# Pairing a minibinder with a strand of oncostatin-M-specific receptor subunit beta

An exposed β-strand poses a mixed chemical problem. Its backbone offers hydrogen bonds only to a well-aligned partner, while the side chains around it range from hydrocarbon to charged. The site in this study, on a fibronectin type-III domain of human oncostatin-M-specific receptor subunit beta, combined such a strand with valine and proline surfaces, acidic groups and a lysine.

The target sequence was: PSDNPHVLVDTLTSHSFTLSWKDYSTESQPGFIQGYHVYLKSKARQCHPRFEKAVLSDGSECCKYKIDNPEEKALIVDNLKPESFYEFFITPFTSAGEGPSATFTKVTTPDE

The starting minibinder, 82 residues long, was: NHVSLLPKRTRRGGRLFFQVTFRNYIYVFSPRKGRRRLRMIRRDILEDLRAGEITRAEARRALRELREIARIVRAAERAEAQ

Its third strand paired with the backbone of target Lys106 and Thr108, and the following loop lay near target Glu83 and Asp111. All structures and binding effects described here were predicted by computation, and none was measured. Each mutant was built from the best design so far and compared with it, and only improvements were carried forward.

## Arg32His

The loop mutation Arg32His made the design less likely to bind, by the model. Arginine had formed a salt bridge with target Asp111, which the shorter, mostly neutral histidine would struggle to replace. The mutant could not be placed reliably on the target, so this explanation remained an inference.

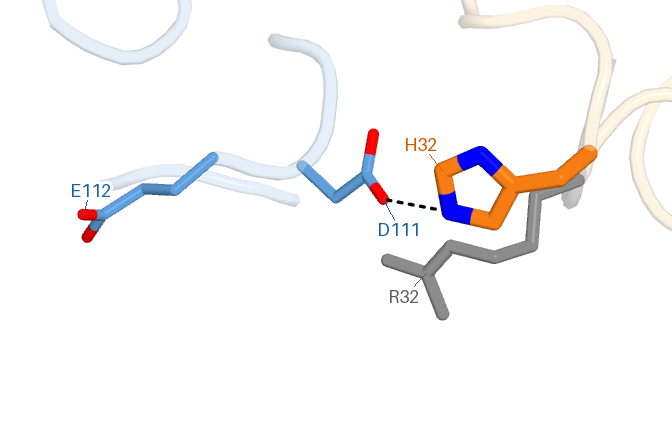
Binder Arg32His near target Asp111 and Glu112, with the old side chain gray, the new one orange and target residues blue. Dashes in these pictures mark polar contacts in a single prediction; the text goes by what most predictions agree on, which may be fewer bonds.

## Ile26Phe

Ile26Phe, in the third strand, left the predicted likelihood of binding about the same. Like isoleucine, phenylalanine rested against target Val9, Thr105 and Val107 while its backbone paired with target Lys106 and Thr108. Binder Arg36 gained a salt bridge with target Glu83. The patch apparently accepted a larger hydrophobic group without rewarding it.

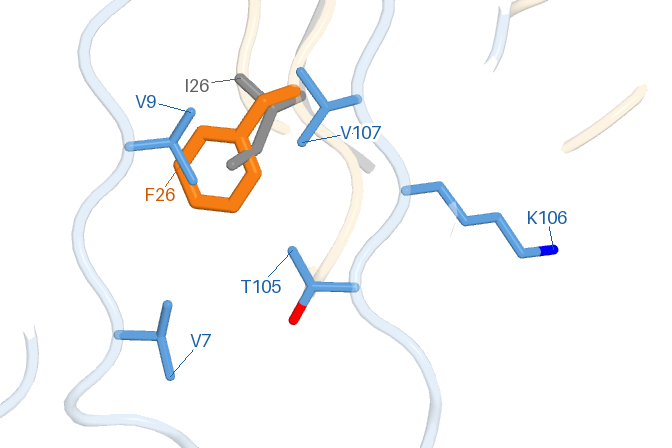
Binder Ile26Phe among target Val7, Val9, Thr105, Lys106 and Val107.

## Lys33Phe

With Lys33Phe in the loop, the model rated binding less likely. Lysine had paired its charge with target Glu83 and lain against target Asp111. No dependable complex emerged for the mutant, but an uncharged ring was presumably a poor partner for these acids.

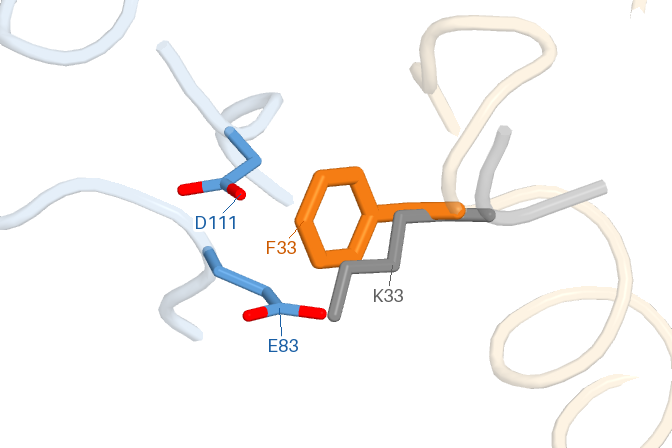
Binder Lys33Phe beside target Glu83 and Asp111.

## Lys33Arg

The Lys33Arg mutant was more likely to bind, by the model, and became the best design so far. Arginine preserved the salt bridge with target Glu83 and the contact with target Asp111, and also packed against that glutamate. Its broad guanidinium group probably supplied extra contact surface while retaining the charge that phenylalanine had lacked.

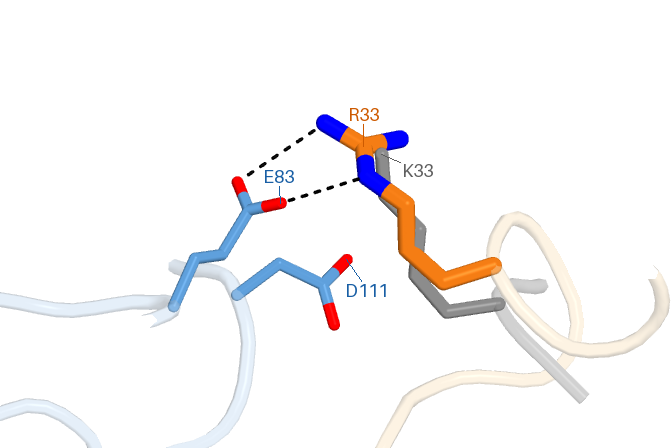
Binder Lys33Arg with target Glu83 and Asp111.

## Tyr25His

Tyr25His made little difference to predicted binding, and tyrosine stayed. Either ring, projecting from the third strand, could lie against target Lys106. Elsewhere, the hydrogen bond from binder Val28 to target Thr108 became one between backbones, and binder Arg37 formed a salt bridge with target Glu83, without net benefit.

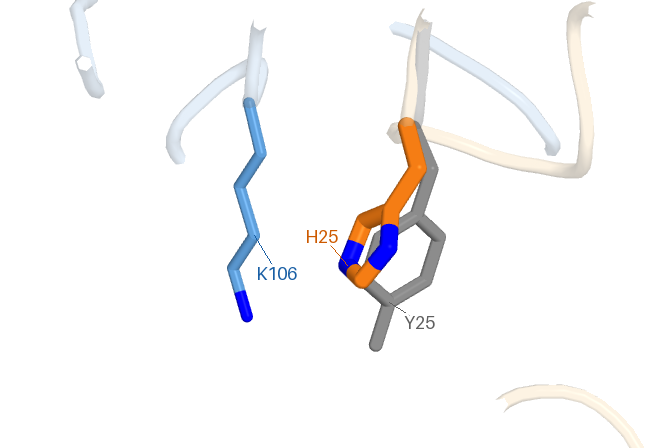
Binder Tyr25His next to target Lys106.

## Arg32His alongside Arg33

Introduced into the design carrying Arg33, Arg32His left binding about as likely in the model. Here Arg32 only grazed target Asp111, so it seemingly had little to lose. Histidine made no lasting contact, and binder Arg12 lost its hydrogen bond to target Leu12. The cost of a mutation evidently depended on its neighbours.

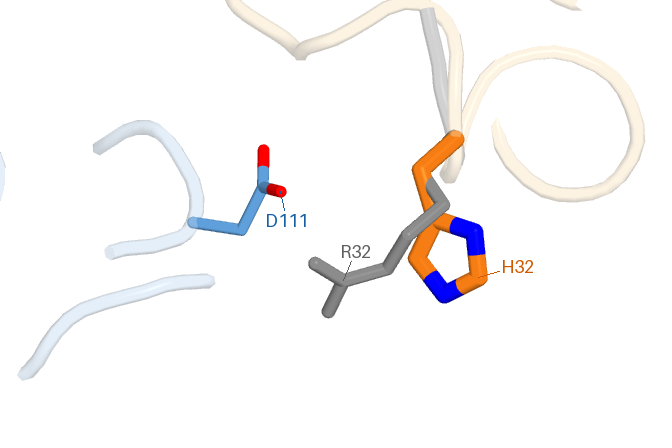
Binder Arg32His near target Asp111.

## Arg15His and Glu53Phe

Together, Arg15His and Glu53Phe lowered the modelled chance of binding. From the second strand, Arg15 had made a salt bridge with target Asp111 and a hydrogen bond to the backbone of target Glu112; histidine maintained neither. Loop position 53 had no steady contact before or after. Losing arginine was thus the likelier cause, although the mutations were not separated.

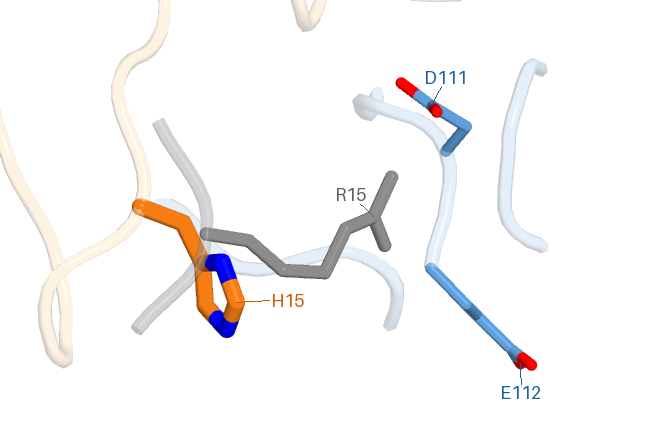
Binder Arg15His beside target Asp111 and Glu112.

## Ile26Leu and Arg32Asp

The mutant combining Ile26Leu and Arg32Asp was far less likely to bind, by the model. Its placement was too uncertain to reveal new contacts. Leucine's different branching may have fitted poorly against target Val9 and Val107, or the new aspartate may have been repelled by target Asp111. Neither could be blamed alone.

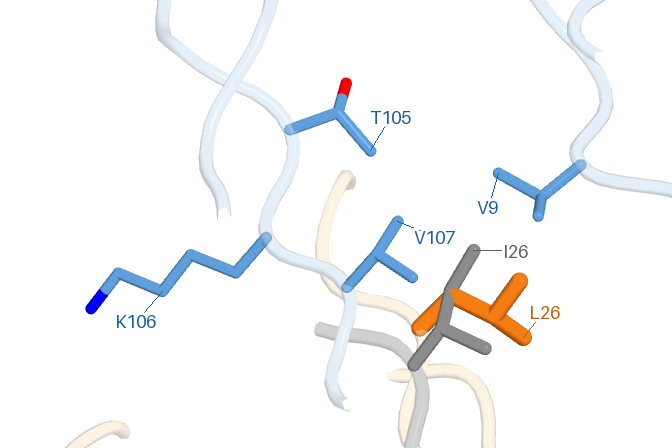
Binder Ile26Leu with target Val9, Thr105, Lys106 and Val107.

## Phe17Glu and Ile26Phe

Predicted binding became far less likely with Phe17Glu and Ile26Phe, and again no reliable complex was obtained. Phe17, in the second strand, had covered target Pro110. Since Ile26Phe alone had been tolerated in the starting design, suspicion fell on glutamate, whose charge would suit a nonpolar proline ring poorly.

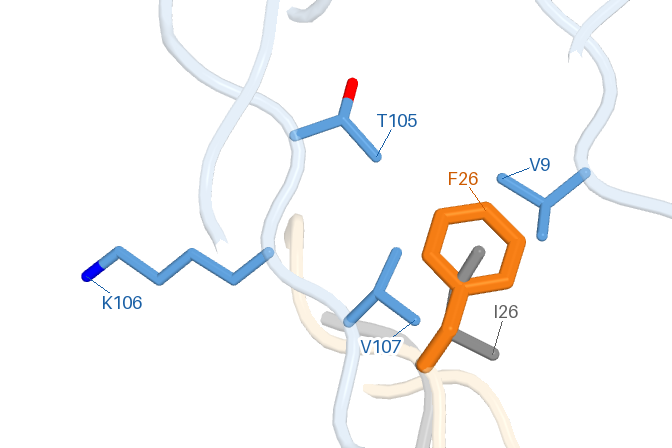
Binder Ile26Phe near target Val9, Thr105, Lys106 and Val107.

## Gln19Arg

Gln19Arg raised the modelled likelihood of binding and was carried forward. Glutamine at this second-strand position had made no persistent contact, whereas arginine donated a hydrogen bond to the backbone of target Val9. The longer side chain probably reached a carbonyl oxygen that glutamine could not, widening the interface.

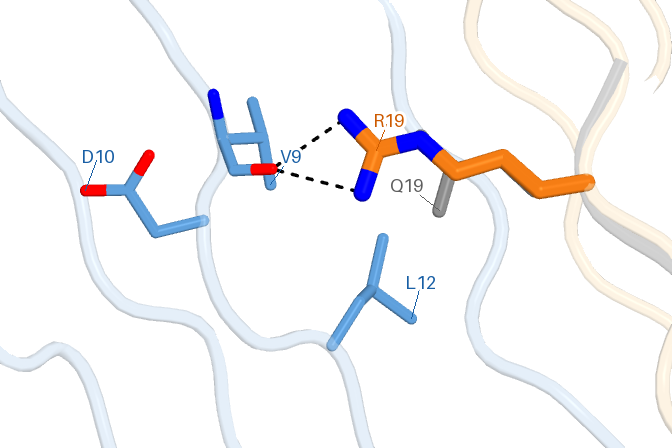
Binder Gln19Arg beside target Val9, Asp10 and Leu12.

## Phe17Ser

The model judged the Phe17Ser mutant less likely to bind. Small, polar serine lost the contact with target Pro110. Binder Arg12 gained contacts with target Pro110 and Asp111, and binder Ile26 with target Thr105, but these did not compensate. As with glutamate, the result suggested that the proline needed a nonpolar cover.

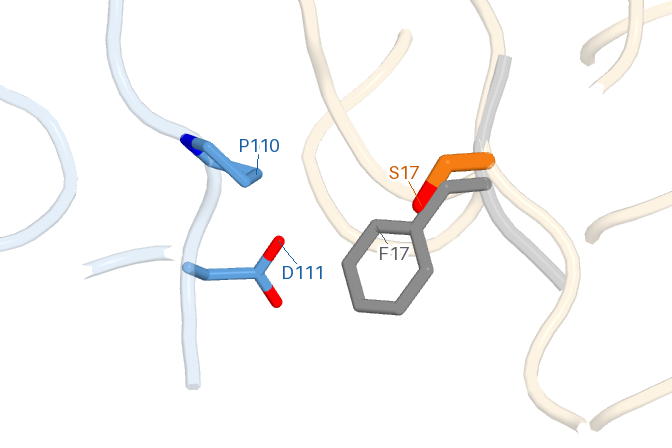
Binder Phe17Ser with target Pro110 and Asp111.

## Ile26Thr

Ile26Thr made binding far less likely in the model. Backbone pairing with target Lys106 and Thr108 survived, but packing against target Val9 and Val107 disappeared, as did that of binder Asn24 against target Thr103. Threonine branches like isoleucine but is smaller and polar. Strand pairing was apparently insufficient without hydrophobic contact beside it.

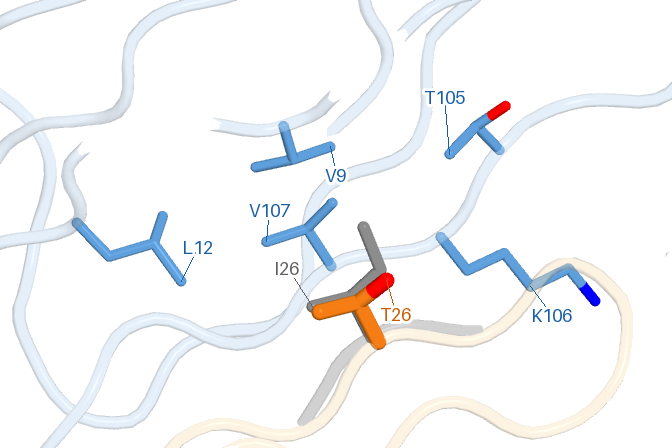
Binder Ile26Thr among target Val9, Leu12, Thr105, Lys106 and Val107.

## Pro7Leu and Tyr25Arg

With Pro7Leu and Tyr25Arg, the design was more likely to bind, by the model, and both were kept. Position 7, in the first strand, had no steady target contact in either form. Arg25 lay against target Lys106 as tyrosine had, despite bringing like charges together, and binder Arg19 gained a hydrogen bond to the backbone of target Asp10. The contacts did not clearly explain the gain. Removing proline may have steadied the binder's sheet, but neither mutation was tested alone.

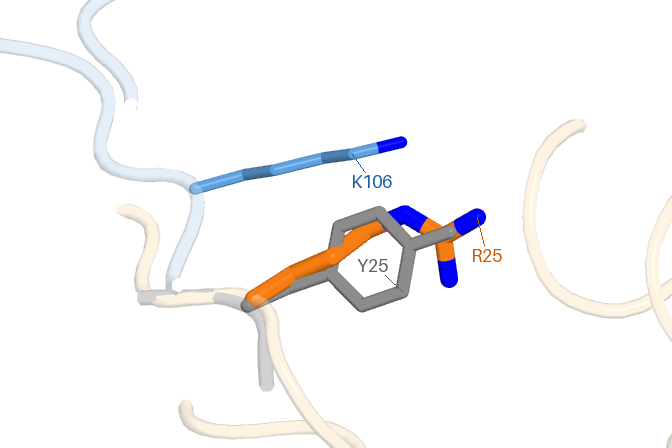
Binder Tyr25Arg next to target Lys106.

## Val28Gly

Val28Gly improved the predicted chance of binding and joined the best design so far. Valine, in the third strand, had touched target Leu12 and Pro110. Glycine gave up that packing and formed a backbone-to-backbone hydrogen bond with target Thr108, while binder Arg19 lost its bond to target Asp10. Glycine usually destabilizes strands, but here removing the side chain may have let the backbones align more closely.

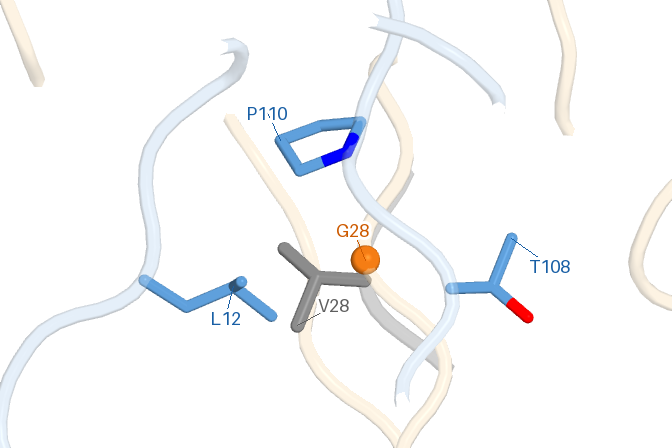
Binder Val28Gly with target Leu12, Thr108 and Pro110.

## Arg15Tyr

After Arg15Tyr, binding was less likely according to the model. Tyrosine, like histidine, kept none of arginine's contacts with target Asp111 and Glu112. Binder Arg32 took them over, but binder Arg12 lost its hold on target Leu12 and Thr13. Arg15 therefore seemed to support the local arrangement as well as supplying charge.

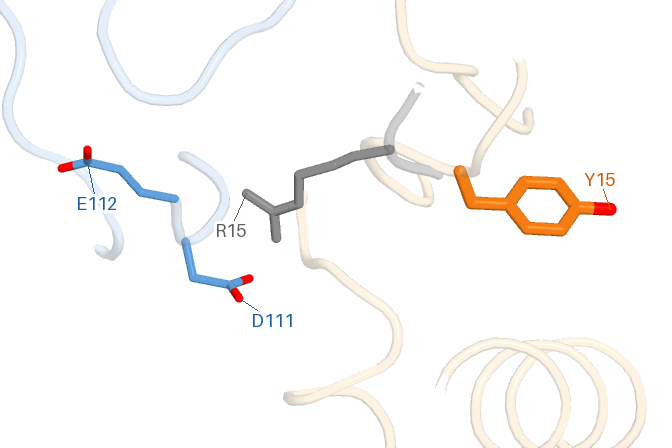
Binder Arg15Tyr near target Asp111 and Glu112.

## Arg19Asp and Arg33Lys

Arg19Asp with Arg33Lys left the prediction essentially level, so both arginines stayed. Asp19 touched target Leu12 instead of target Val9, and Lys33 retained the salt bridge with target Glu83. Binder Lys8 took over hydrogen bonding to target Val9, while binder Thr10 and Phe17 gained packing. Binder Arg12 lost its hydrogen bond and Arg15 its salt bridge, but the charge of binder Arg25 no longer crowded target Lys106. Gains and losses may have cancelled.

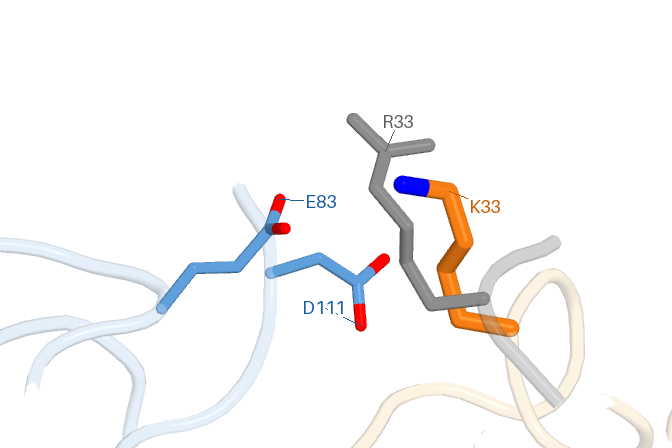
Binder Arg33Lys beside target Glu83 and Asp111.

## Ile26Tyr and Arg37Pro

The pair Ile26Tyr and Arg37Pro reduced the computed likelihood of binding. Tyrosine kept the strand pairing and valine contacts and added a hydrogen bond to the backbone of target Val9. Proline lost arginine's contact with target Thr108. Binder Arg19 rearranged its contacts, and binder Asn24 and Arg33 lost some packing. Proline may have distorted the first helix, although a cost from tyrosine could not be excluded.

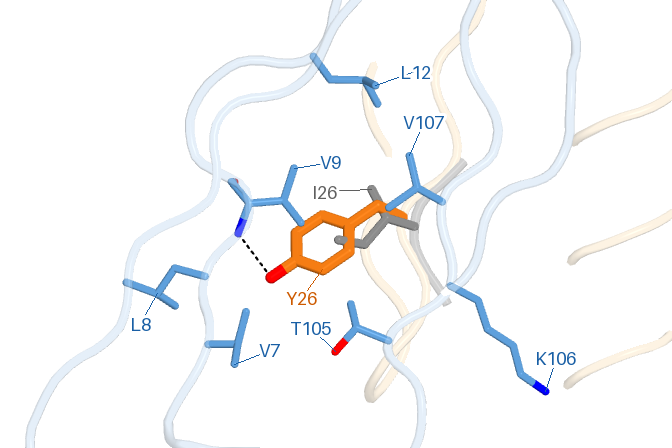
Binder Ile26Tyr among target residues including Val9, Thr105, Lys106 and Val107.

## Ser30Thr

The Ser30Thr mutant was about as likely to bind, by the model. Threonine preserved this loop position's backbone and side-chain hydrogen bonds to target Asp111, consistent with the shared hydroxyl group. It added packing against that aspartate, perhaps offset by the loss of binder Arg15's salt bridge.

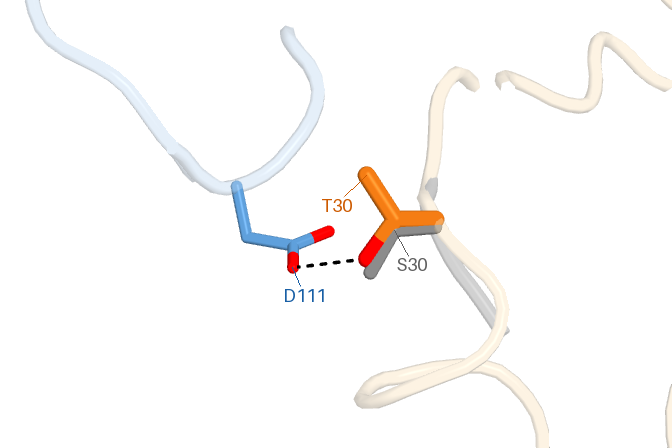
Binder Ser30Thr next to target Asp111.

## Arg12Lys

Predicted binding hardly changed with Arg12Lys in the first strand, and arginine was retained. Lysine still rested on target Thr13 but lacked the hydrogen bond to the backbone of target Leu12, suggesting that this bond was dispensable.

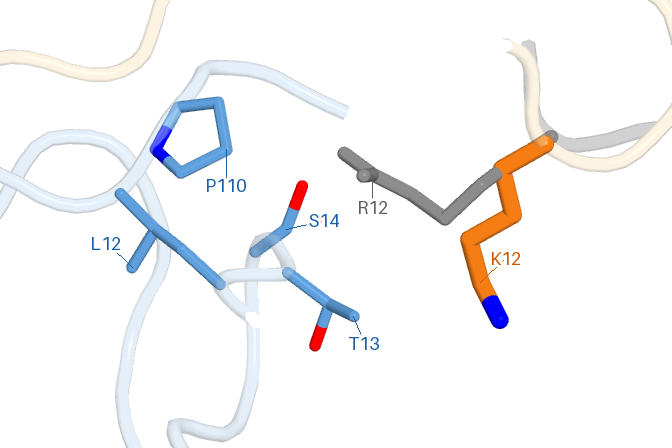
Binder Arg12Lys with target Leu12, Thr13, Ser14 and Pro110.

## Pro7Leu, Gln19Arg, Tyr25Arg, Val28Gly and Lys33Arg combined

The best design overall carried these mutations and had the sequence: NHVSLLLKRTRRGGRLFFRVTFRNRIYGFSPRRGRRRLRMIRRDILEDLRAGEITRAEARRALRELREIARIVRAAERAEAQ

By the model, it was far more likely to bind than the starting design, and its interface was predicted with confidence.

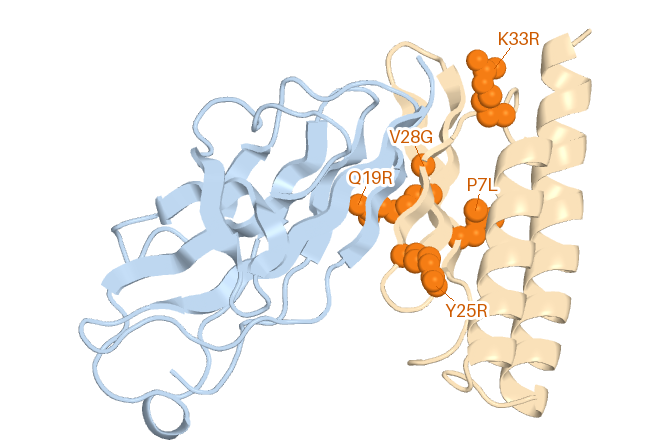
The final complex, with the target pale blue, the binder pale orange and side chains that differ from the start as orange spheres.

## What this target wanted from a binder

The predictions favored a binder strand paired with target Lys106 and Thr108 through the backbones of positions 24, 26 and 28. Glycine served better than valine at 28. Position 26 needed a substantial hydrophobic side chain, isoleucine or phenylalanine, against target Val9 and Val107, and position 17 did best with phenylalanine over target Pro110.

Around this core, the model preferred arginine at binder position 15 for target Asp111 and Glu112, at 19 for the backbone of target Val9, and at 33 for target Glu83. Serine or threonine suited position 30, while Leu7 and Arg25 were supported only as a pair. The predictions argued against small polar residues at 17 and 26 and aromatic replacements at 15 and 33. Less certainly, because they appeared only in double mutants, acids at 17 or 32 and proline in the first helix were also best avoided.